Designing a minibinder against quinolinate synthase

This site on bacterial quinolinate synthase poses a problem of mixed chemistry. Positively charged arginines share the surface with aromatic rings, greasy side chains and exposed backbone, so a binder has to accommodate charge, cover nonpolar surface and supply hydrogen bonds all at once. Every structure and binding effect described here comes from computation, and none has been measured.

The target sequence is: MLDLFENQNQQNDENNGSHKPIISEEELSDADVLVELKKIKEELKDQVVVLGHHYQQDDVISFADIIGDSLQLAREAANLDKPFIIFCGVHFMAETTDMLTKAHQKVILPDLRAGCSMADMAKRSEIDKAWAFMQKSTKEKIIPVTYINCAATLKAFVGDNDGSICTSSNAEKIIKWALDQGEKLLFFPDQHLGRNTCFKMGIPLSDMVVYNPNMLNGGLTAAQIDKSKVILWYGFCSVHQGFTLDQVHATKKKDPTMTVIVHPECNFEVTQAADDNGSTSYIIEKIAKSPAGSKFAVGTEINLVNRLAQEFLDKTIVSLSPYQCLCTTMYRVRPRWLLASFRAIKDNKPINIITVPEDIARSSIKALNRMLDIK

The 65-residue starting binder is: MKKKERFLKIEDVENFLRELEDITEYFEEEIKKAIKKGDEEELEKALKSFIWNVKQAYKNFLMRI

In silico complex, binder last:
Amino acid sequence: MLDLFENQNQQNDENNGSHKPIISEEELSDADVLVELKKIKEELKDQVVVLGHHYQQDDVISFADIIGDSLQLAREAANLDKPFIIFCGVHFMAETTDMLTKAHQKVILPDLRAGCSMADMAKRSEIDKAWAFMQKSTKEKIIPVTYINCAATLKAFVGDNDGSICTSSNAEKIIKWALDQGEKLLFFPDQHLGRNTCFKMGIPLSDMVVYNPNMLNGGLTAAQIDKSKVILWYGFCSVHQGFTLDQVHATKKKDPTMTVIVHPECNFEVTQAADDNGSTSYIIEKIAKSPAGSKFAVGTEINLVNRLAQEFLDKTIVSLSPYQCLCTTMYRVRPRWLLASFRAIKDNKPINIITVPEDIARSSIKALNRMLDIK
Amino acid sequence: MKKKERFLKIEDVENFLRELEDITEYFEEEIKKAIKKGDEEELEKALKSFIWNVKQAYKNFLMRI
Repeated sequence: MLDLFENQNQQNDENNGSHKPIISEEELSDADVLVELKKIKEELKDQVVVLGHHYQQDDVISFADIIGDSLQLAREAANLDKPFIIFCGVHFMAETTDMLTKAHQKVILPDLRAGCSMADMAKRSEIDKAWAFMQKSTKEKIIPVTYINCAATLKAFVGDNDGSICTSSNAEKIIKWALDQGEKLLFFPDQHLGRNTCFKMGIPLSDMVVYNPNMLNGGLTAAQIDKSKVILWYGFCSVHQGFTLDQVHATKKKDPTMTVIVHPECNFEVTQAADDNGSTSYIIEKIAKSPAGSKFAVGTEINLVNRLAQEFLDKTIVSLSPYQCLCTTMYRVRPRWLLASFRAIKDNKPINIITVPEDIARSSIKALNRMLDIK
Repeated sequence: MKKKERFLKIEDVENFLRELEDITEYFEEEIKKAIKKGDEEELEKALKSFIWNVKQAYKNFLMRI
């Protein structure tokens, strides 16, 4: 694991030991990276805005001008007026930011390897193949809905096929709209948000099927497709997959006054056993508005949980898991790469620019606008 | 129902190995922090979390292929 993906730091190049010209960001100490970041962000404040997702590590999020979840950052992107937007998050979020900003604005992702394993579980070619099979399997109208955590090409797909995008905040509203437009729902890239939301709306599990693109025809027959109300893509979030029903039970047994709150990307059994569920913004707000002395076991990514525990010292906030559940792709965005992004802008040679092709962007924006228009 | 025949993709292996590298780097720093504090409980938690995340990465890799 070490040599295949090794990124070696170079030895510092010291001439006289006490004073040096600009040193590459790979050679700086972690402390010196933060010092240089403070300087360059202030220097470039009229040119650069920094967006940060809640799952970002503290040393990155402290440099964000705007902090939020996927929906909040998408809405804020439309109002940005600076020529450079550094997006501290994952690739699909930077794509959405590019599509919502003006043509002259540049969206920069500090590490191009900051993907999303869940988003990658639904590829456009796989969706196209599944769609063709589903169209042949039933005469009923299928409305595609994608979770916003997907590639722009999948946003374009739902835009071109009378579908919409959802977030964990508005999933119930968007799914209700979809089932008013057609008889069947196709939900991707994950199964858990779709299943949890549809069940909350009164749709029984027996009316739902899971399409797995690693199996012939998704592992489904035409009759199973035709009988179903909801077709769920097989995908999952690697972080939220790590929370278990045993953890919920153990937590409530140990302290019955503990409120268990989880993200709806958790599996069905966990979400049903929890006291509450909602988006990262919902979880933050619920905790912030609670009385002093309130106790929460939180089923989401460890950087957010730890930040909440540090921010609300009047409360008890712990992870639902006895282990730290890390989002590795969010963690790839490091202060060092943020510094590299700023320095490249200062040198008039910006790097890691995220650009969505215009035809994909047009169809994707159609879907985004449809989502925003649904009350 | 017949499973789709396929080869193990090099990209899936590379992504898994990169995930292990990220886990190692994160928990190396957590372990260093616990050692500096002299906090044996935090050290044990960091070590157990490292092992658990490695196992989860392996499990998730198998679920994808």

The binder has a short opening loop and two helices. Helix 1 runs past target T328, Y331 and R332, while helix 2 reaches from target Y323 toward F236 and M121. Each mutant is built on the current lead and compared with it, beginning with the starting design.

True or false: with K to W at position 4, Y to F at 26 and F to N at 27, the binder is predicted to bind less well than the current lead.

Result: False; it is predicted to bind about as well, and the lead stays. In the loop, W4 gives up the hydrogen bonds K4 made to target P213 and N214. On helix 1, F26 lacks the hydroxyl to bond with target Q324, but still covers L326 and Y331 and now reaches I302. Binder N27 only grazes Q324. The pose shifts, and new hydrogen bonds from binder E19 and E30 may offset the losses.

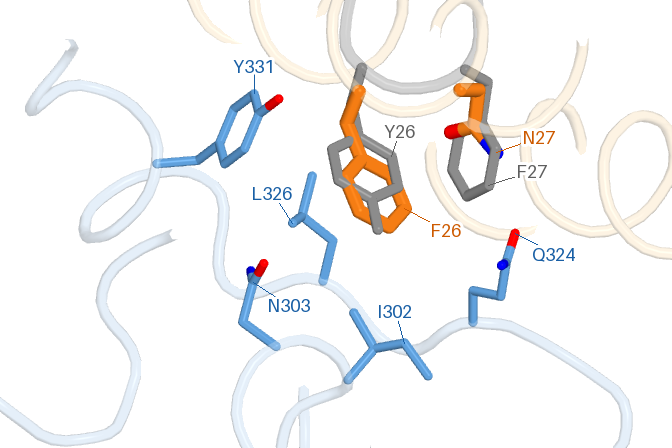
Y to F at 26 and F to N at 27 near target I302, Q324, L326 and Y331, with old side chains gray, new ones orange and target residues blue. These views use one predicted model apiece and draw its polar contacts as dashes; a bond that most other predictions lack is treated as absent in the text.

Is the mutant with E to V at position 14, E to I at 19 and S to V at 49 a gain or a loss for predicted binding?

Result: Seemingly a large loss. In the lead, binder E14 and E19 touch target F5 and T328, and S49 on helix 2 hydrogen-bonds to the backbone of target Q324. The mutant cannot be placed on the target with confidence, so there are no new contacts to read. Valine has no hydroxyl to replace serine's, but any of the substitutions could be responsible.

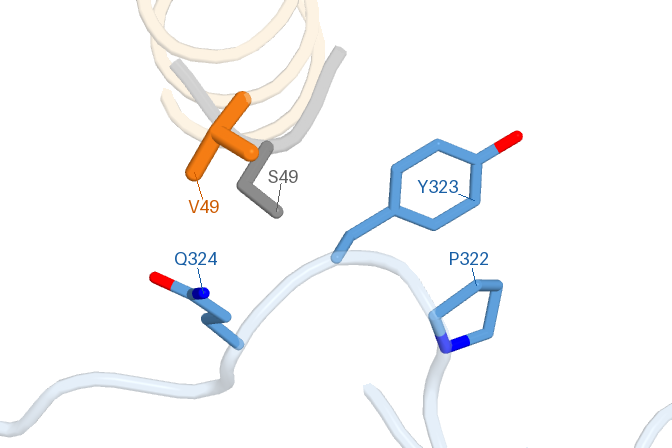
S to V at 49 beside target P322, Y323 and Q324.

Does the mutant with L to I at position 20 and D to Q at 22 hold the target more tightly?

Result: Seemingly not; its predicted grip stays similar, and the lead is unchanged. Position 20 makes no lasting target contact either way. Binder Q22 loses the salt bridge from D22 to target R332, yet still lies against R332 and T328. The pose moves, and binder E5 pairs with target K129. That salt bridge at 22 appears dispensable, at least in this setting.

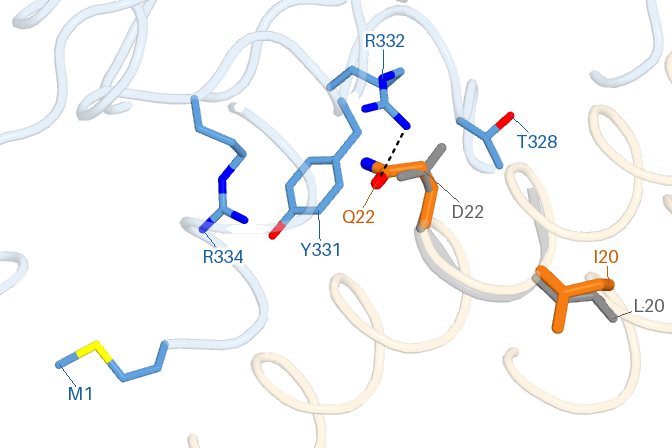
D to Q at 22 and L to I at 20, with target T328, Y331, R332 and R334.

Is R to L at position 18 likely to strengthen binding?

Result: Yes, binding is predicted to improve, and this mutant becomes the current lead. Binder R18, on helix 1, sat close to target R113 and R332, putting like charges together. Leucine rests against both arginines instead. It probably helps by removing the repulsion while offering a nonpolar partner for their long side chains. The gain comes despite some lost contacts in the binder's loop.

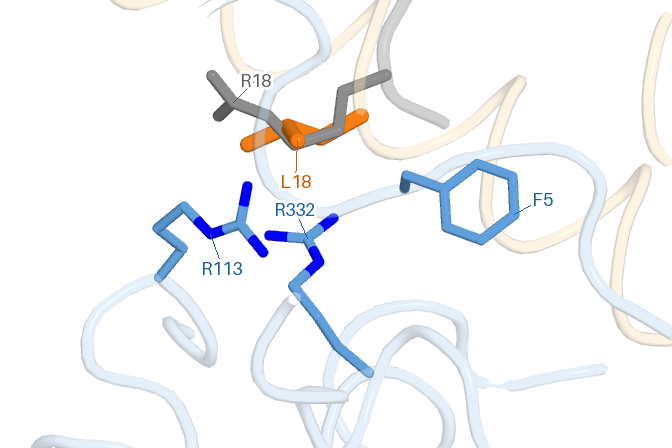
R to L at 18 beside target F5, R113 and R332.

Do D to L at position 22, E to K at 30 and A to E at 46 undermine what the current lead does well?

Result: Yes, predicted binding falls sharply. Binder L22 touches target Y331 and R332 but cannot form a salt bridge. K30, like E30, only brushes target Q324. Binder E46 gains a hydrogen bond to Q324, while Y26 loses its own. Since Q22 was tolerated without the salt bridge, that loss alone is an unlikely explanation. A greasy side chain at 22 may fit poorly, or the other substitutions may be to blame.

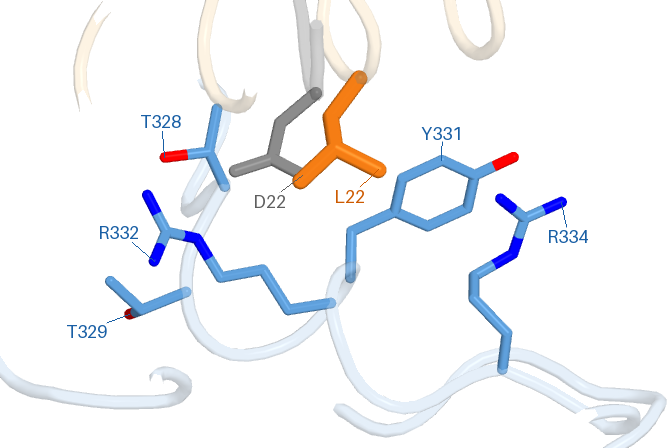
D to L at 22 among target T328, Y331, R332 and R334.

True or false: with E to K at position 29, Q to R at 56 and M to Y at 63, the binder is predicted to bind less well than the current lead.

Result: False; predicted binding improves, and all three substitutions carry forward. Binder K29 turns a like-charge encounter with target D30 into a salt bridge. On helix 2, Q56 had no steady partner, whereas the longer R56 hydrogen-bonds to target S238 and the L326 backbone. Binder Y63 keeps methionine's contact with target F236 and adds Y234, setting a ring against rings. Each change is chemically plausible, but the credit cannot be divided.

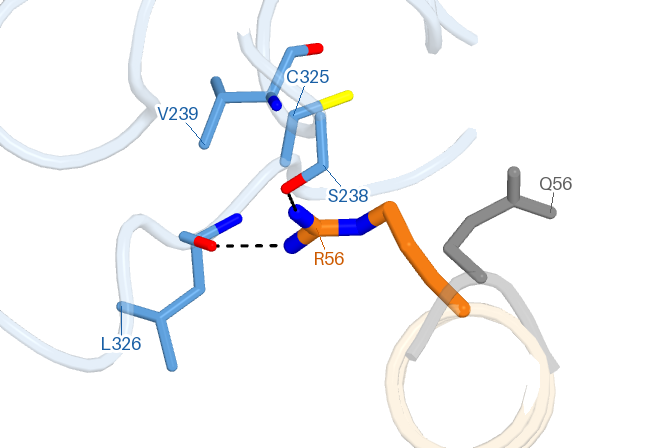
Q to R at 56 beside target S238, V239, C325 and L326.

Would you call S to T at position 49 a gain or a loss for binding?

Result: Seemingly a large loss in predicted binding. Binder T49 touches target Y323 and Q324 but no longer makes serine's hydrogen bond to the Q324 backbone. Binder K48 also loses Y323, and R56 changes how it bonds to target S238. Threonine keeps a hydroxyl, so its extra methyl group probably crowds a tight spot. Valine branches in the same way, which could help explain the earlier V49 mutant.

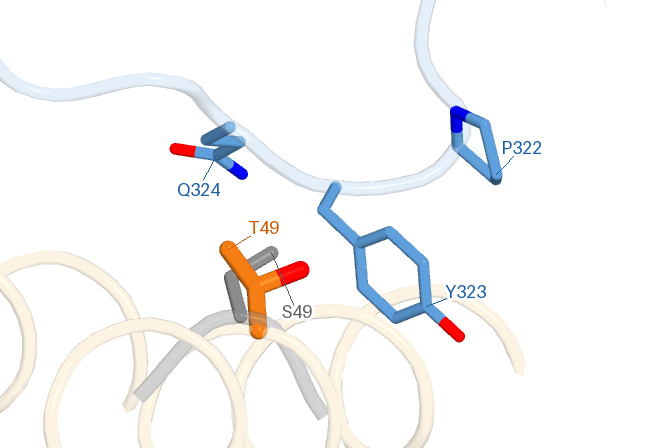
S to T at 49 beside target P322, Y323 and Q324.

Does the mutant with K to E at position 2, K to I at 4 and W to Y at 52 grip the target more tightly?

Result: Seemingly not; the modelled grip is much the same, so the lead stays. In the loop, binder E2 and I4 make backbone hydrogen bonds to target L216 and N214, respectively, which need no particular side chain. On helix 2, the smaller ring of Y52 keeps target Y323 and C325 but no longer reaches G242. The changes may be minor, or they may cancel.

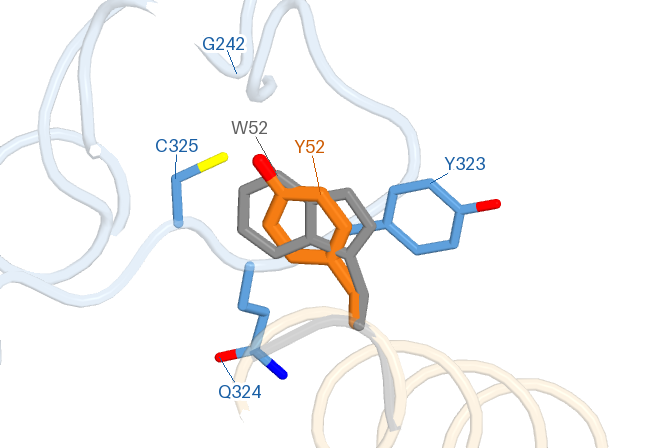
W to Y at 52 beside target G242, Y323, Q324 and C325.

Are E to R at position 14, E to A at 19 and I to A at 23 likely to strengthen binding?

Result: No, they are predicted to weaken it. Binder R14 loses the contact E14 had with target F5. Binder E19 hydrogen-bonded to target T328 and I23 leaned on it, but the short alanines hardly reach it. Leaving T328 uncovered is a reasonable explanation, though the charge reversal at 14 may contribute.

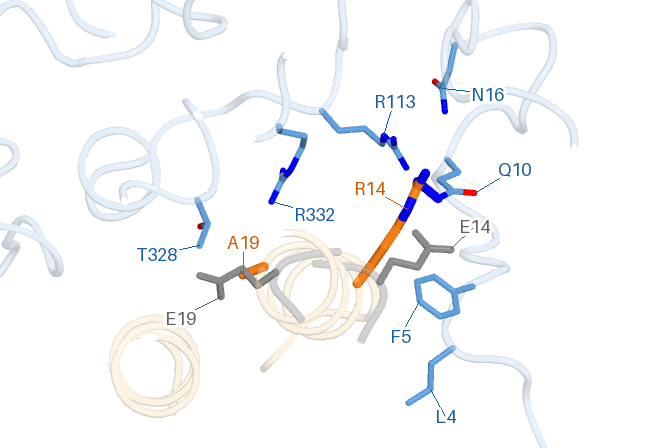
E to R at 14 and E to A at 19, with target F5, R113, T328 and R332.

Do D to W at position 22, E to K at 30 and A to P at 46 undermine the current lead's hold?

Result: Yes, the computed loss is large. Binder W22 still touches target R332, but gives up T328 and the salt bridges to R332 and R334. K30 again just skims target Q324, and P46 makes no steady contact. The pose shifts, and binder L18 leaves R332. Tryptophan may be too bulky, and proline tends to disrupt helices. K30 also appears in both this and the L22 mutant, so position 22 cannot be singled out.

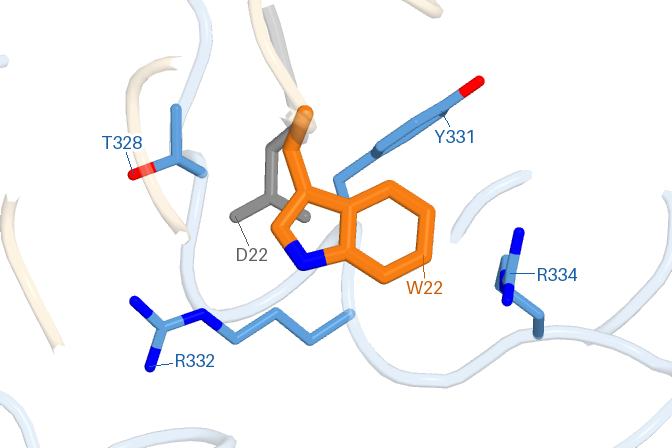
D to W at 22 among target T328, Y331, R332 and R334.

True or false: with I to K at position 10 and R to F at 64, the binder is predicted to bind less well than the current lead.

Result: False; it is predicted to bind better and takes over as the lead. Binder K10 reaches target Q8, where I10 had no steady partner. At the end of helix 2, R64 had only slight contact with target S117, whereas F64 lies against S117, D120 and M121. A flat ring plausibly covers this patch better than a flexible, charged chain, though K10 may share the credit.

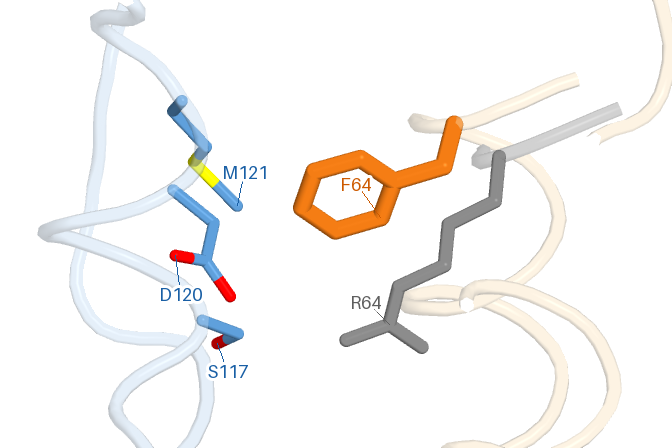
R to F at 64 beside target S117, D120 and M121.

Is the mutant with E to V at position 14, W to Y at 52 and Y to E at 63 a gain or a loss?

Result: Seemingly a loss for predicted binding. Binder V14 leaves target Q8, and Y52 retains Y323 but loses G242 and C325. Binder E63 abandons the contacts Y63 made with target M121, Y234 and F236. A carboxylate is a poor match for that largely nonpolar patch, and Y52 was tolerated earlier, so E63 is a likely suspect. V14 cannot be ruled out.

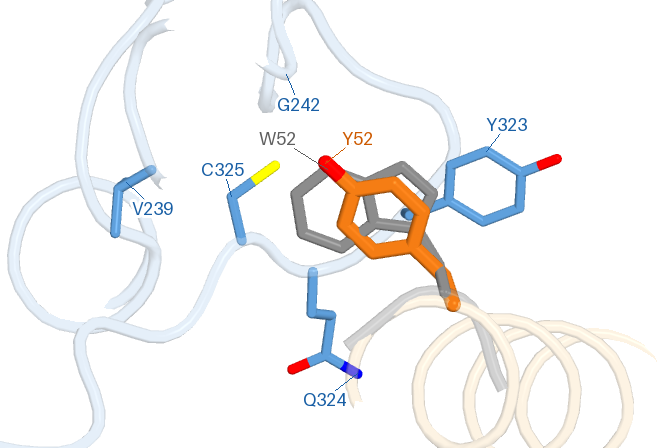
W to Y at 52 with target V239, G242, Y323 and C325.

Does the mutant with F to L at position 64 hold on more tightly?

Result: Seemingly not; its predicted grip loosens. Binder L64 keeps no steady contact with target S117, D120 or M121, and nearby binder N60 loses its hydrogen bond to S117. This lone substitution suggests that being hydrophobic is not enough here. The ring's reach and shape appear to matter.

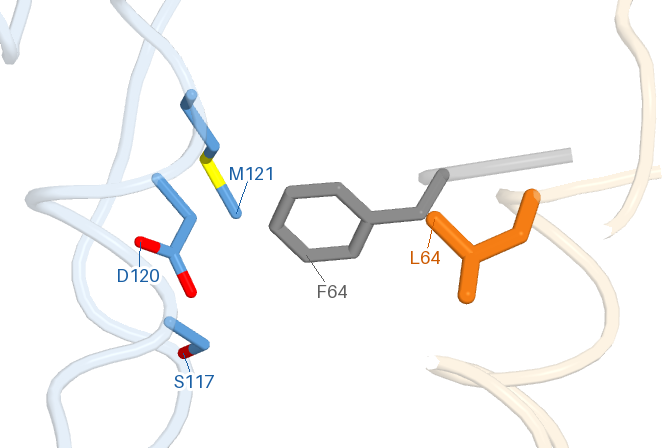
F to L at 64 beside target S117, D120 and M121.

Are E to D at position 14 and E to S at 21 likely to strengthen binding?

Result: No, the predicted effect is about neutral, and the lead stands. Both side chains get shorter, so binder D14 lets go of target Q8 and S21 lets go of target M1 and F5. Binder N15 gains a hydrogen bond to target R332. The lost contacts are probably peripheral, or that bond makes up for them.

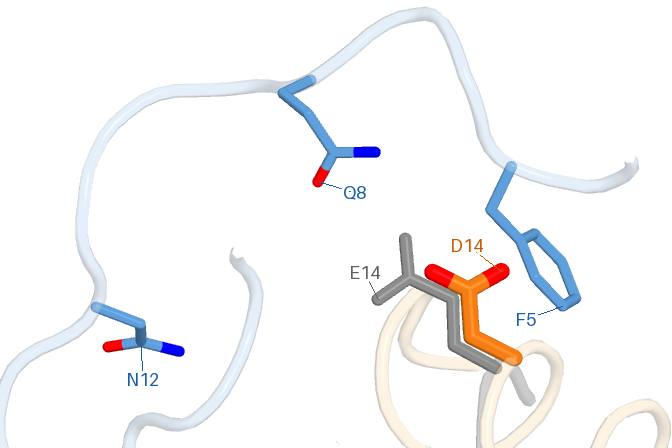
E to D at 14 near target F5, Q8 and N12.

Does K to E at position 3 undermine what the current lead does well?

Result: No, it is predicted to keep pace, and the lead remains. Either side chain at this loop position makes only glancing contact with target N214, which is presumably why reversing the charge matters so little.

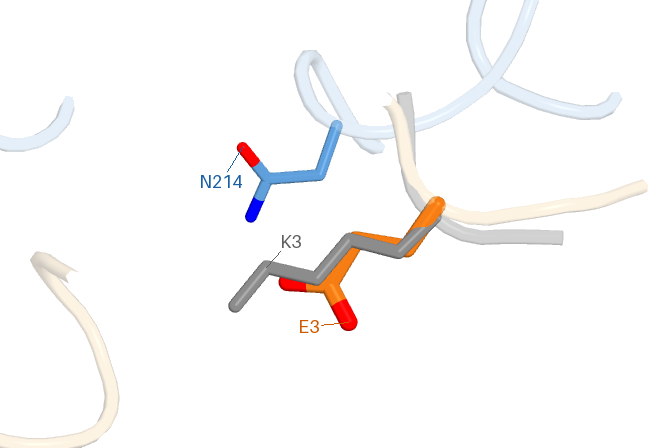
K to E at 3 near target N214.

The best design overall carries I to K at 10, R to L at 18, E to K at 29, Q to R at 56, M to Y at 63 and R to F at 64. It is predicted to bind far better than the start, with a confidently modelled interface.

The final sequence is: MKKKERFLKKEDVENFLLELEDITEYFEKEIKKAIKKGDEEELEKALKSFIWNVKRAYKNFLYFI

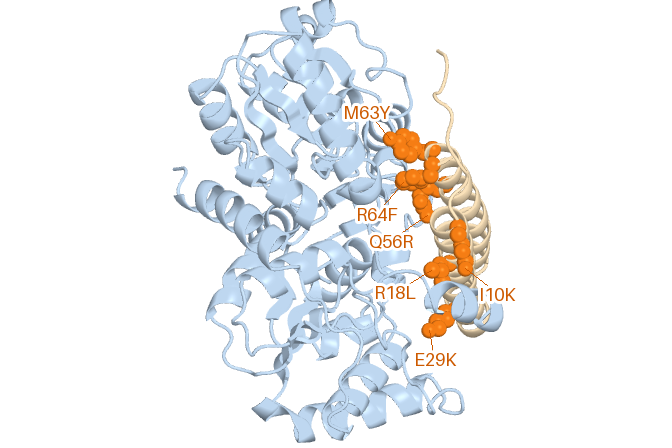
The final complex, with the target pale blue, the binder pale orange and side chains that differ from the start shown as orange spheres.

So what does this target want? On helix 1, the predictions favor leucine over a positive charge at 18, next to target R113 and R332. They also favor side chains at 19 and 23 long enough to cover target T328, a polar residue at 22 and lysine at 29 opposite target D30, although those were only tested in combination. Mutants pairing K30 with a hydrophobic residue at 22 and a change at 46 fare badly.

On helix 2, the predictions favor a small serine at 49 bonded to the target's Q324 backbone, and branching there is best avoided. The favored design also sets an aromatic ring at 52 against target Y323 and arginine at 56 against target S238. At the tip, it puts tyrosine at 63 on target Y234 and F236, and phenylalanine at 64 on target S117, D120 and M121. Avoid leucine at 64, and probably an acid at 63. The binder's opening loop appears much more forgiving.